User: Two sequences to start with.
Target, an archaeal NUDIX hydrolase: MDGKLVEVVDRTDRVVGTAPRSEVHEMGALHRAVHVWVFNREAKLFLQKRLPDKPLYPNLWESSVGKQVELNESYEEAALRGLKEELNLSFSAGLLPIKFGKTDFGDGRNRELITLFTVVHDGRIKIHTEKMAEGQFFGLYDVRELVKENKVTPSFRALFKWWGREKK
Starting binder, a 76-residue minibinder: DSDDDDDDDDEELMENFIDFMGSMLEAMEKFFGKNGSNKKVLKKLQELLKKAEKADIKDFEKVLKEFLDVIGKASK

Co-folded model of the target and the binder:
């Protein structure tokens, strides 16, 4: 029970209601989310590995940041909040979140309208070991291997596939 | 090289990164346009984007790394 509210939306990103964050998956309601992909100057993507005791997708790799967008919060604000909360990265001269695009994702009752942001950060990321088991920069061919080997969460797989498909 | 059906996947990944580089350059143009101070950086990024568009798969990663390096240094 976290007390936070999220907006329920339709596929055109219009708000149709609100729900507690803790209940939105049980309701099967489409809600706003952000993912942030953090790249370093060697073109490697930072992934976080879920803790082994997570009820969903333990030990799988996922986006650098994943956050539900909260009530009265923009996609951009949620991206910056997620960078701070999950990776202890603040907007500074070195962080410039760039909106890549928006897509929907569904996996059973988890239904998200995802906005993907990217940032460049060079240097170590100090992880919160109580929140994630590991954090590591992967070269993109290594990321593709993780996907092929089913070592990533379903949302990351879908996002990576969508990202690779939209190139015209 | 026994399972190399993924040449098309490599080129799709490469082209997707070219779009990403374009989006990053556009954001940097807006950022530096407010400051007016880093036209040399923008020119370099534009040259690297053009180079990436013409690169084969073997050279692409090197160009992308250079592009991200320029952004990282300019963002300090």
């Amino acid at each position: 029970m976290d007390g936070k509210l999220v907006e329920v939306v339709d596929r055109t990103d219009r708000v149709v209601g609100t729900a507690p964050r803790s209940e939105v998956h049980e309701m099967g309601a489409l809600h706003r989310a952000v993912h942030v992909w953090v790249f370093n100057r060697e073109a490697k993507l930072f992934l976080q590995k879920r803790l082994p005791d997570k009820p969903l997708y333990p030990n799988l790799w996922e986006s650098s940041v994943g956050k539900q967008v909260e009530l009265n919060e923009s996609y951009e604000e949620a991206a910056l909040r997620g960078l701070k909360e999950e990776l202890n990265l603040s907007f500074s001269a070195g962080l410039l979140p760039i909106k890549f695009g928006k897509t929907d994702f569904g996996d059973g009752r988890n239904r998200e309208l995802i906005t993907l942001f990217t940032v460049v950060h060079d240097g170590r990321i100090k992880i919160h070991t109580e929140k994630m088991a590991e954090g590591q920069f992967f070269g993109l061919y290594d990321v593709r291997e993780l996907v092929k080997e089913n070592k990533v969460t379903p949302s990351f797989r879908a996002l990576f596939k969508w990202w690779g498909r939209e190139k015209k | 090289d026994s399972d190399d059906d993924d040449d098309d996947d490599d080129e799709e990944l490469m082209e997707n990164f070219i779009d990403f580089m374009g989006s990053m350059l556009e954001a940097m143009e807006k950022f530096f346009g407010k400051n007016g101070s880093n036209k040399k950086v923008l020119k370099k990024l534009q040259e690297l984007l053009k180079k990436a568009e013409k690169a084969d798969i073997k050279d692409f990663e090197k160009v992308l790394k250079e592009f991200l390096d320029v952004i990282g240094k300019a963002s300090k």
Which part of the target does the binder sit on?

Expert: NUDIX hydrolases typically cleave nucleoside diphosphates linked to another group. The modelled site has a nonpolar floor of Phe39, Ala43, Ile98, Phe100, Thr118 and Val120, with Leu140, Tyr141 and Trp163 to one side. Charged residues surround it: Arg41, Arg144, Lys148 and Lys167 are basic, Glu42 and Glu76 acidic. The binder covers it with helices 1 and 3. Nothing here has been tested in the lab: the structures and every effect on binding are model predictions. Each variant is compared with the template, the best design so far, which is replaced only when a variant is predicted to be better.

User: Start with p.Asp9Leu, on helix 1. Asp9 only grazes the target's Arg144. Should this substitution be avoided?

Expert: Not necessarily; it's predicted to be neutral, so the template stays. Leu9 rests more firmly against Arg144 but can't pair with its charge, which may be why little is gained.

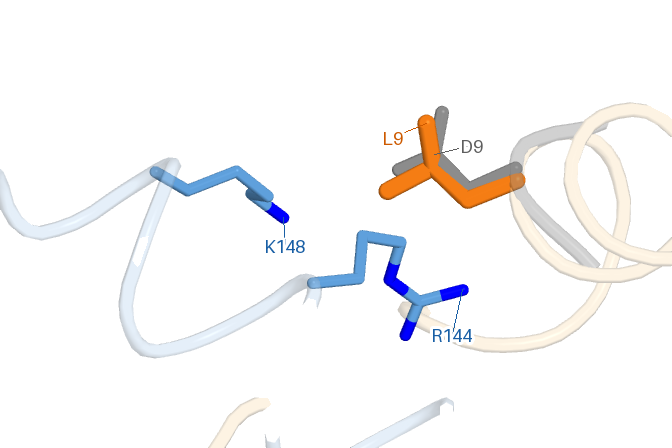
Close-up of p.Asp9Leu beside target Arg144 and Lys148, with the old side chain gray, the new one orange and the target's residues blue. Here and below, any dashes link polar atoms that lie close in one sampled model; only those that persist from model to model count as bonds in the text.

User: Next, p.Glu15Ala + p.Phe17Gln + p.Ser75Gly. Phe17 sits against the target's Phe39, Leu140 and Trp163, while Glu15 and Ser75 make only marginal contact, with Lys167 and Ala93. I'm worried this might wreck binding. Should I be?

Expert: Yes, binding is predicted to worsen, and the template is kept. The model finds no reliable placement for the new side chains, so there are no new contacts to read. Putting polar Gln among nonpolar residues is a plausible cause, but the three substitutions can't be separated here.

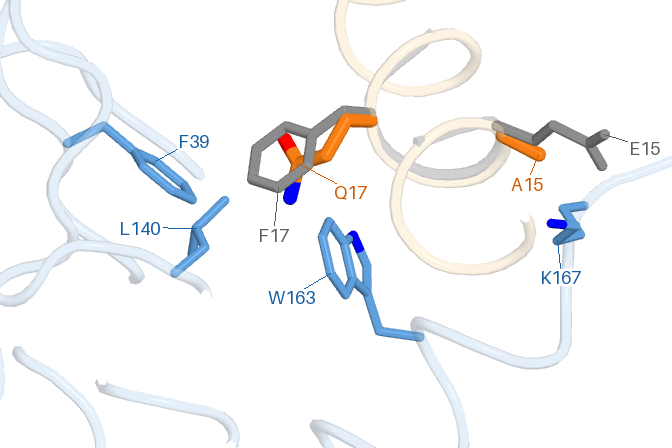
Close-up of p.Glu15Ala and p.Phe17Gln, laid onto the earlier design's pose, near target Phe39, Leu140, Trp163 and Lys167.

User: Rate p.Leu13Val as positive, negative, or null for affinity. Leu13 packs against the target's Leu140 and Trp163.

Expert: Null, most likely, so the template doesn't change. Val13 keeps Leu140, gives up Trp163 and touches Tyr141 and Arg144 instead. It is smaller but still nonpolar, which probably suits this spot well enough.

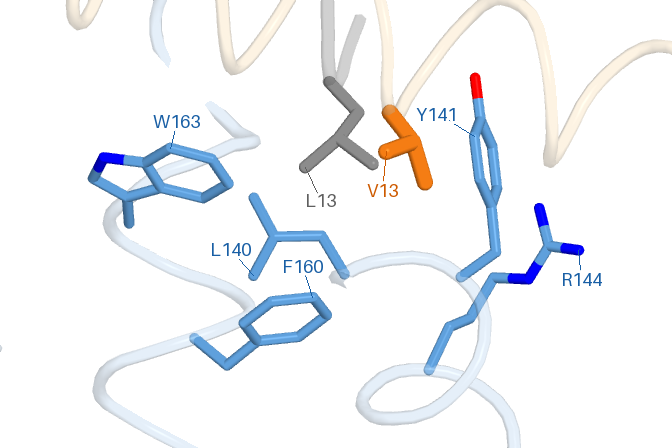
Close-up of p.Leu13Val with target Leu140, Tyr141, Arg144, Phe160 and Trp163.

User: What about p.Asp10Glu + p.Leu64Ile + p.Lys65Leu? Asp10 touches the target's Tyr141 and forms a salt bridge with Arg144. On helix 3, Leu64 meets Ala43 and Lys65 lies along Glu42. Should the trio be avoided?

Expert: Yes, predicted binding drops, and the template remains. No dependable pose emerges, so the contacts can't say which substitution is at fault. Losing a positive charge beside Glu42 may contribute.

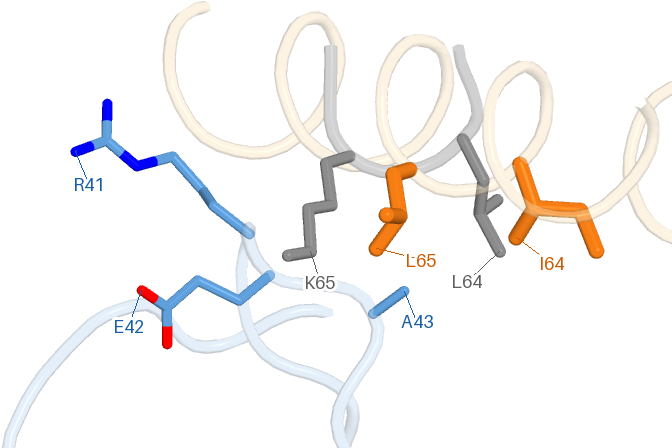
Close-up of p.Leu64Ile and p.Lys65Leu near target Arg41, Glu42 and Ala43.

User: Now p.Asp9Glu + p.Asp69Ser + p.Lys73Glu. Asp9 grazes the target's Arg144, Asp69 forms a salt bridge with Arg41, and Lys73 sits loosely near that same Arg41. I'm worried about losing the Asp69 salt bridge. Should I be?

Expert: No, the variant is predicted to enhance binding, and it becomes the template. Glu9 forms salt bridges with Arg144 and Lys148. Ser69 still touches Arg41, and Glu73 takes over the salt bridge to it. Placing acids by basic residues likely helps, though the three substitutions' shares are unknown.

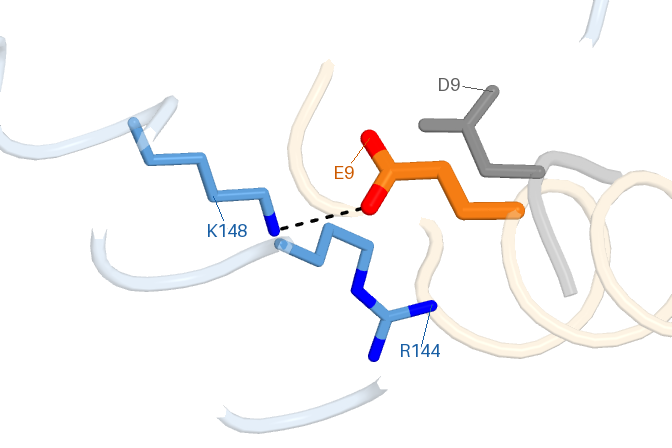
Close-up of p.Asp9Glu with target Arg144 and Lys148.

User: From that template, rate p.Met24Leu + p.Glu73Trp + p.Ser75Ala + p.Lys76Glu. Met24 packs on the target's Ile98 and Val120, Glu73 holds Arg41, Ser75 brushes Leu95 and Leu96, and Lys76 sits near Arg41 with the same charge.

Expert: Negative, most likely, and by a large margin, so the template is retained. The model can't place the new side chains with confidence. Losing the Glu73 salt bridge could matter, but nothing isolates it from the other three substitutions.

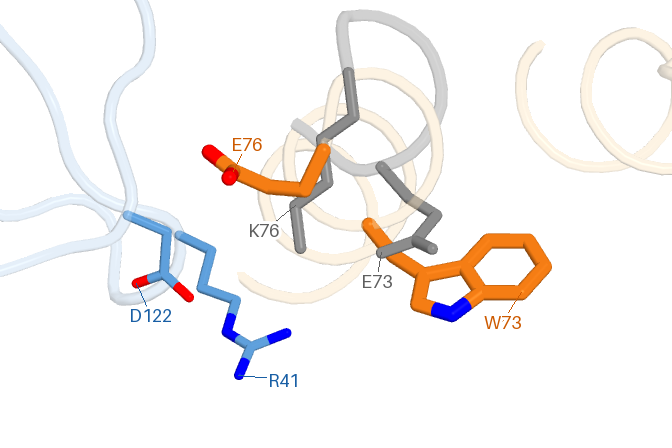
Close-up of p.Glu73Trp and p.Lys76Glu near target Arg41 and Asp122.

User: Back to position 17, with p.Phe17Lys alone. Phe17 still packs on the target's Phe39, Leu140 and Trp163. Should Lys be avoided there?

Expert: Yes, binding is predicted to drop, and the template holds. Lys17 keeps only Leu140, and the binder's neighbouring Leu13 loses its own contact with that residue. A charged side chain is probably a poor match for such nonpolar surroundings.

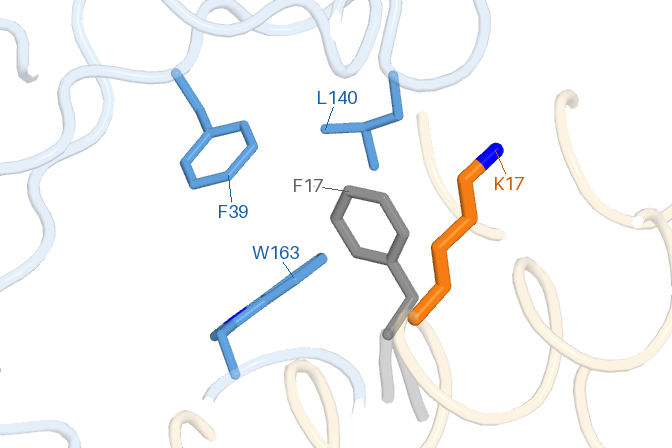
Close-up of p.Phe17Lys with target Phe39, Leu140 and Trp163.

User: And the opposite charge, p.Phe17Glu, replacing the same Phe contacts? I'm worried it might wreck binding.

Expert: With reason: a large loss is predicted, and the template stays. No trustworthy pose is available to show what Glu17 touches. The likely reason is again a charge among nonpolar residues.

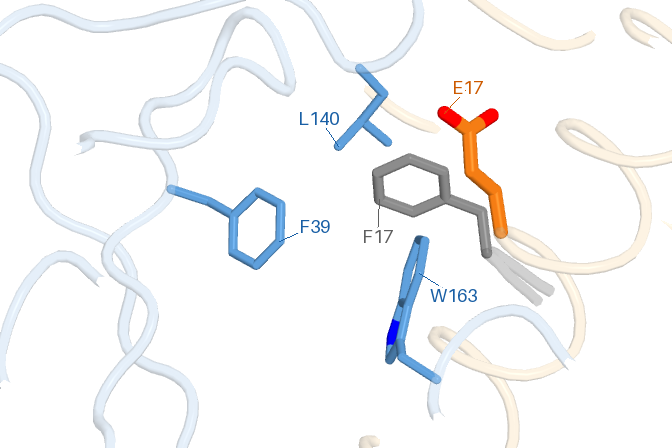
Close-up of p.Phe17Glu with target Phe39, Leu140 and Trp163.

User: Rate p.Leu68Phe + p.Ser69Glu + p.Glu73Tyr, all on helix 3. Leu68 packs on the target's Ala43, Ser69 touches Arg41, and Glu73 forms a salt bridge with Arg41.

Expert: Null, most likely, so the template carries on. Phe68 reaches Phe39, Arg41, Ala43 and Val120, but Tyr73 scarcely meets Arg41, and Glu69 touches it without forming a salt bridge. Elsewhere, Met24 loses Ile98 and Lys65 loses its salt bridge with Glu42. The added nonpolar contact may be offset by these losses.

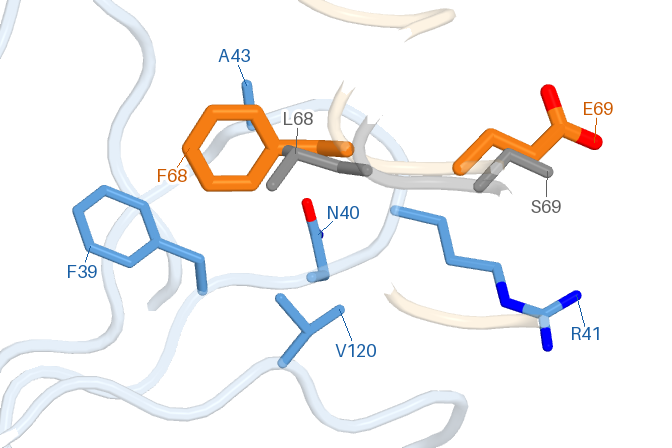
Close-up of p.Leu68Phe and p.Ser69Glu with target Phe39, Asn40, Arg41, Ala43 and Val120.

User: On helix 1, Phe20 packs on the target's Phe39, Phe100 and Thr118. Should p.Phe20Gln be avoided?

Expert: Yes, the predicted drop is large, and the template is unchanged. The pose is too uncertain to give new contacts. Gln is polar and lacks the aromatic ring, which probably costs packing against the two target Phe residues.

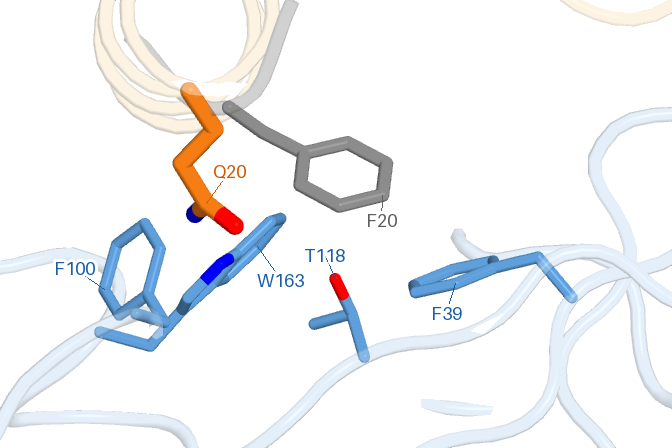
Close-up of p.Phe20Gln, laid onto the earlier design's pose, near target Phe39, Phe100, Thr118 and Trp163.

User: Now p.Leu13Phe. In the current template, Leu13 touches the target's Leu140, Tyr141, Phe160 and Trp163. Is a bigger nonpolar side chain a worry?

Expert: It is: binding is predicted to worsen, and the template stands. Phe13 keeps only Leu140. The larger ring probably fits badly here, whereas the smaller Val was tolerated.

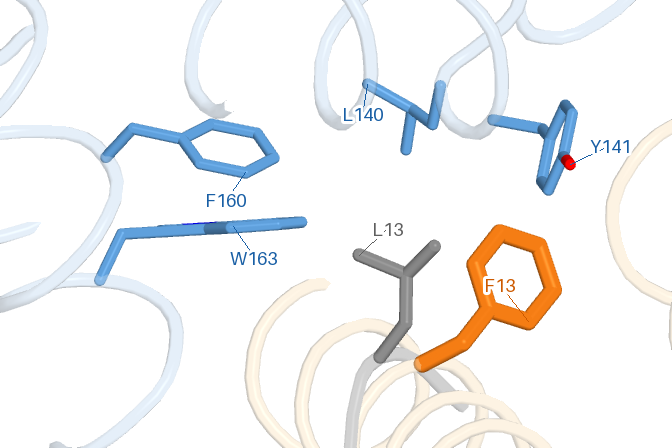
Close-up of p.Leu13Phe with target Leu140, Tyr141, Phe160 and Trp163.

User: Rate p.Phe20Tyr, which keeps the ring where Phe20 meets the target's Phe39, Phe100 and Thr118.

Expert: Negative, most likely, though the predicted loss is smaller than with Gln. The template is kept. Tyr20 has no confidently modelled contacts. Its added hydroxyl is probably unwelcome in a largely nonpolar pocket.

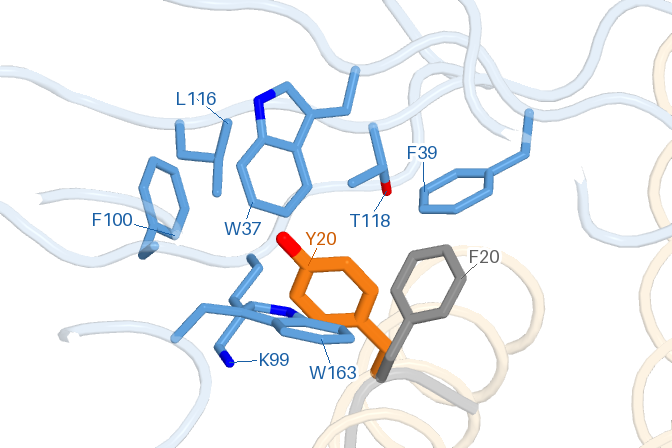
Close-up of p.Phe20Tyr with target Trp37, Phe39, Lys99, Phe100, Leu116, Thr118 and Trp163.

User: On helix 3, Gly72 has no side chain to offer, only a backbone hydrogen bond to the target's Arg41. Should p.Gly72Tyr be avoided?

Expert: No, it is predicted to boost binding, and this variant is the new template. Tyr72 packs on Arg41, Val120, His121 and Asp122, while Lys76 no longer sits close to Arg41. The large aromatic side chain likely adds contact where Gly had none to give.

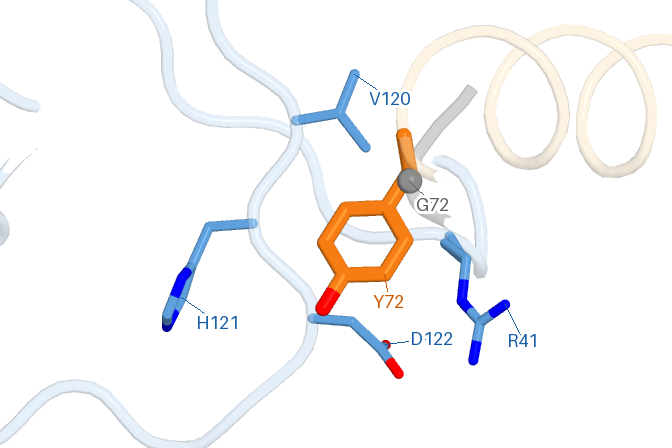
Close-up of p.Gly72Tyr with target Arg41, Val120, His121 and Asp122.

User: With that in place, consider p.Ala27Tyr on helix 1. Ala27 only skims the target's Ile98 and Lys99. I'm worried Tyr is too big. Should I be?

Expert: No, it should enhance binding according to the model, and it becomes the template. Tyr27 packs on Leu95, Ile98 and Lys99, and its side chain hydrogen-bonds to the backbone of Pro97. Greater size probably fills space that Ala left open.

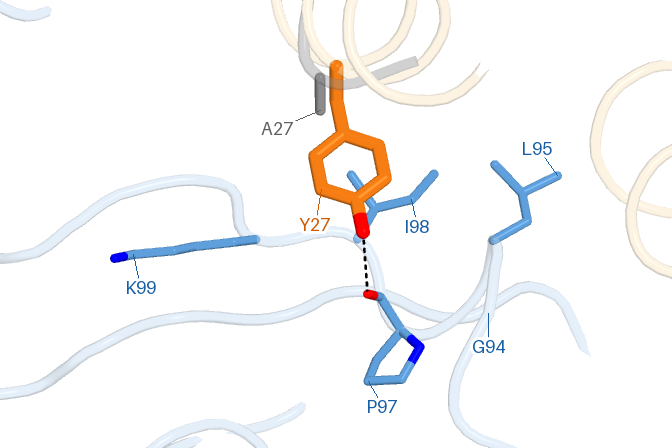
Close-up of p.Ala27Tyr with target Gly94, Leu95, Pro97, Ile98 and Lys99.

User: Rate p.Phe17Met + p.Asp19His + p.Phe31Lys + p.Lys76Gln. Phe17 packs on the target's Phe39, Leu140 and Trp163, and Phe31 on Gly94 and Leu95. Asp19 and Lys76 have no steady contact.

Expert: Positive, most likely, and the variant is adopted as the template. Met17 keeps Leu140 and Trp163. His19 packs on Phe100, Glu166 and Lys167, and its side chain hydrogen-bonds to Glu166's backbone. Lys31 forms a salt bridge with the target's Glu76, while Gln76 of the binder still touches nothing steadily. Tyr27 gives up Leu95 and its hydrogen bond to Pro97. The new polar and charged contacts may outweigh that, but no single substitution can claim the gain.

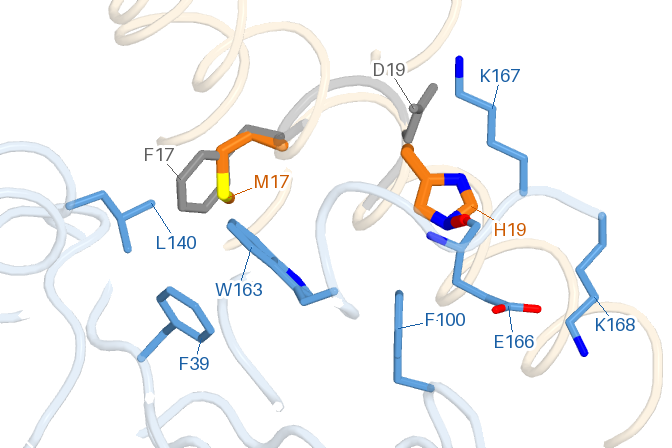
Close-up of p.Phe17Met and p.Asp19His with target Phe39, Phe100, Leu140, Trp163, Glu166, Lys167 and Lys168.

User: Ser75 now packs on the target's Leu96. Should p.Ser75Gly, on its own, be avoided?

Expert: Not necessarily; it's predicted to be neutral, and the template stays as it is. Gly75 makes only faint contact with Ala93 and Leu96. Ser is small, so there was probably little to lose.

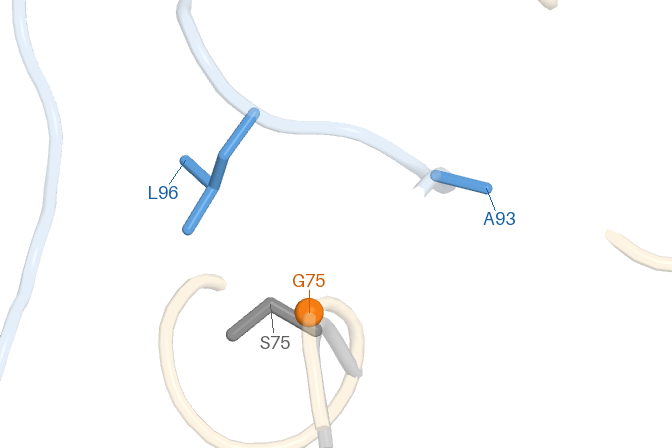
Close-up of p.Ser75Gly with target Ala93 and Leu96.

User: And p.Asn16Asp? Asn16 lies against the target's Trp163 and Gly164. Could a negative charge there do harm?

Expert: It seems to leave predicted binding alone, so the template is not replaced. Asp16 keeps both contacts and adds a salt bridge with Lys167. The contacts don't explain why that brings no gain.

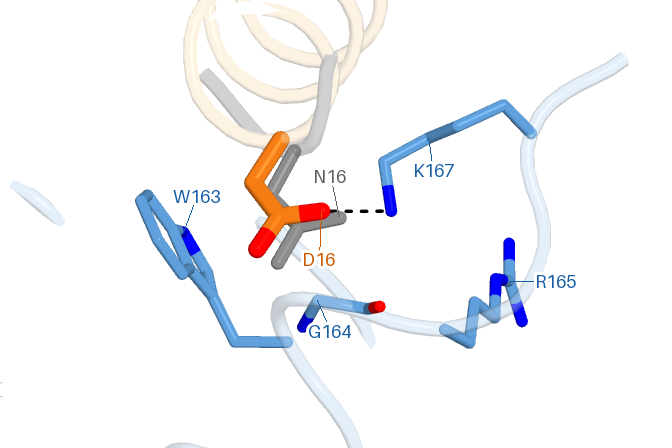
Close-up of p.Asn16Asp with target Trp163, Gly164, Arg165 and Lys167.

User: Which design ends up best, and what does this target want from a binder?

Expert: The best is the variant that brought in Met17, His19, Lys31 and Gln76, on top of the earlier Glu9, Tyr27, Ser69, Tyr72 and Glu73. It is predicted to bind far better than the starting design, though whether it binds at all is unknown.
Final binder: DSDDDDDDEDEELMENMIHFMGSMLEYMEKKFGKNGSNKKVLKKLQELLKKAEKADIKDFEKVLKEFLSVIYEASQ

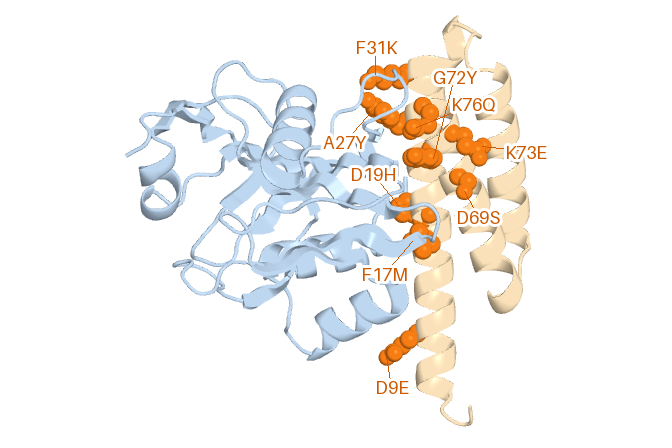
The whole final complex, with the target pale blue, the binder pale orange and the side chains that differ from the start shown as orange spheres.

Expert: The predictions favor a nonpolar core on helix 1. Position 20 wants Phe; both Tyr and Gln are predicted to be worse. Position 13 suits Leu or Val, but not bulkier Phe. Position 17 needs a nonpolar side chain: Lys and Glu each look harmful alone, and Gln does in company, while Met appears only within a favorable group.

Around that core, charge should complement the target. Acids at positions 9 and 10 can pair with Arg144 and Lys148, and Glu73 with Arg41; Lys65 and Lys31 can face Glu42 and Glu76. These charge lessons are tentative, since the supporting substitutions came in groups and Leu9 alone was neutral.

The clearest single gains come from Tyr at positions 27 and 72, where a small residue left target surface uncovered. Positions 16 and 75 look tolerant of the single changes tried. Above all, avoid putting charged or polar side chains at positions 17 and 20, and don't assume that a larger side chain or an extra salt bridge will always help.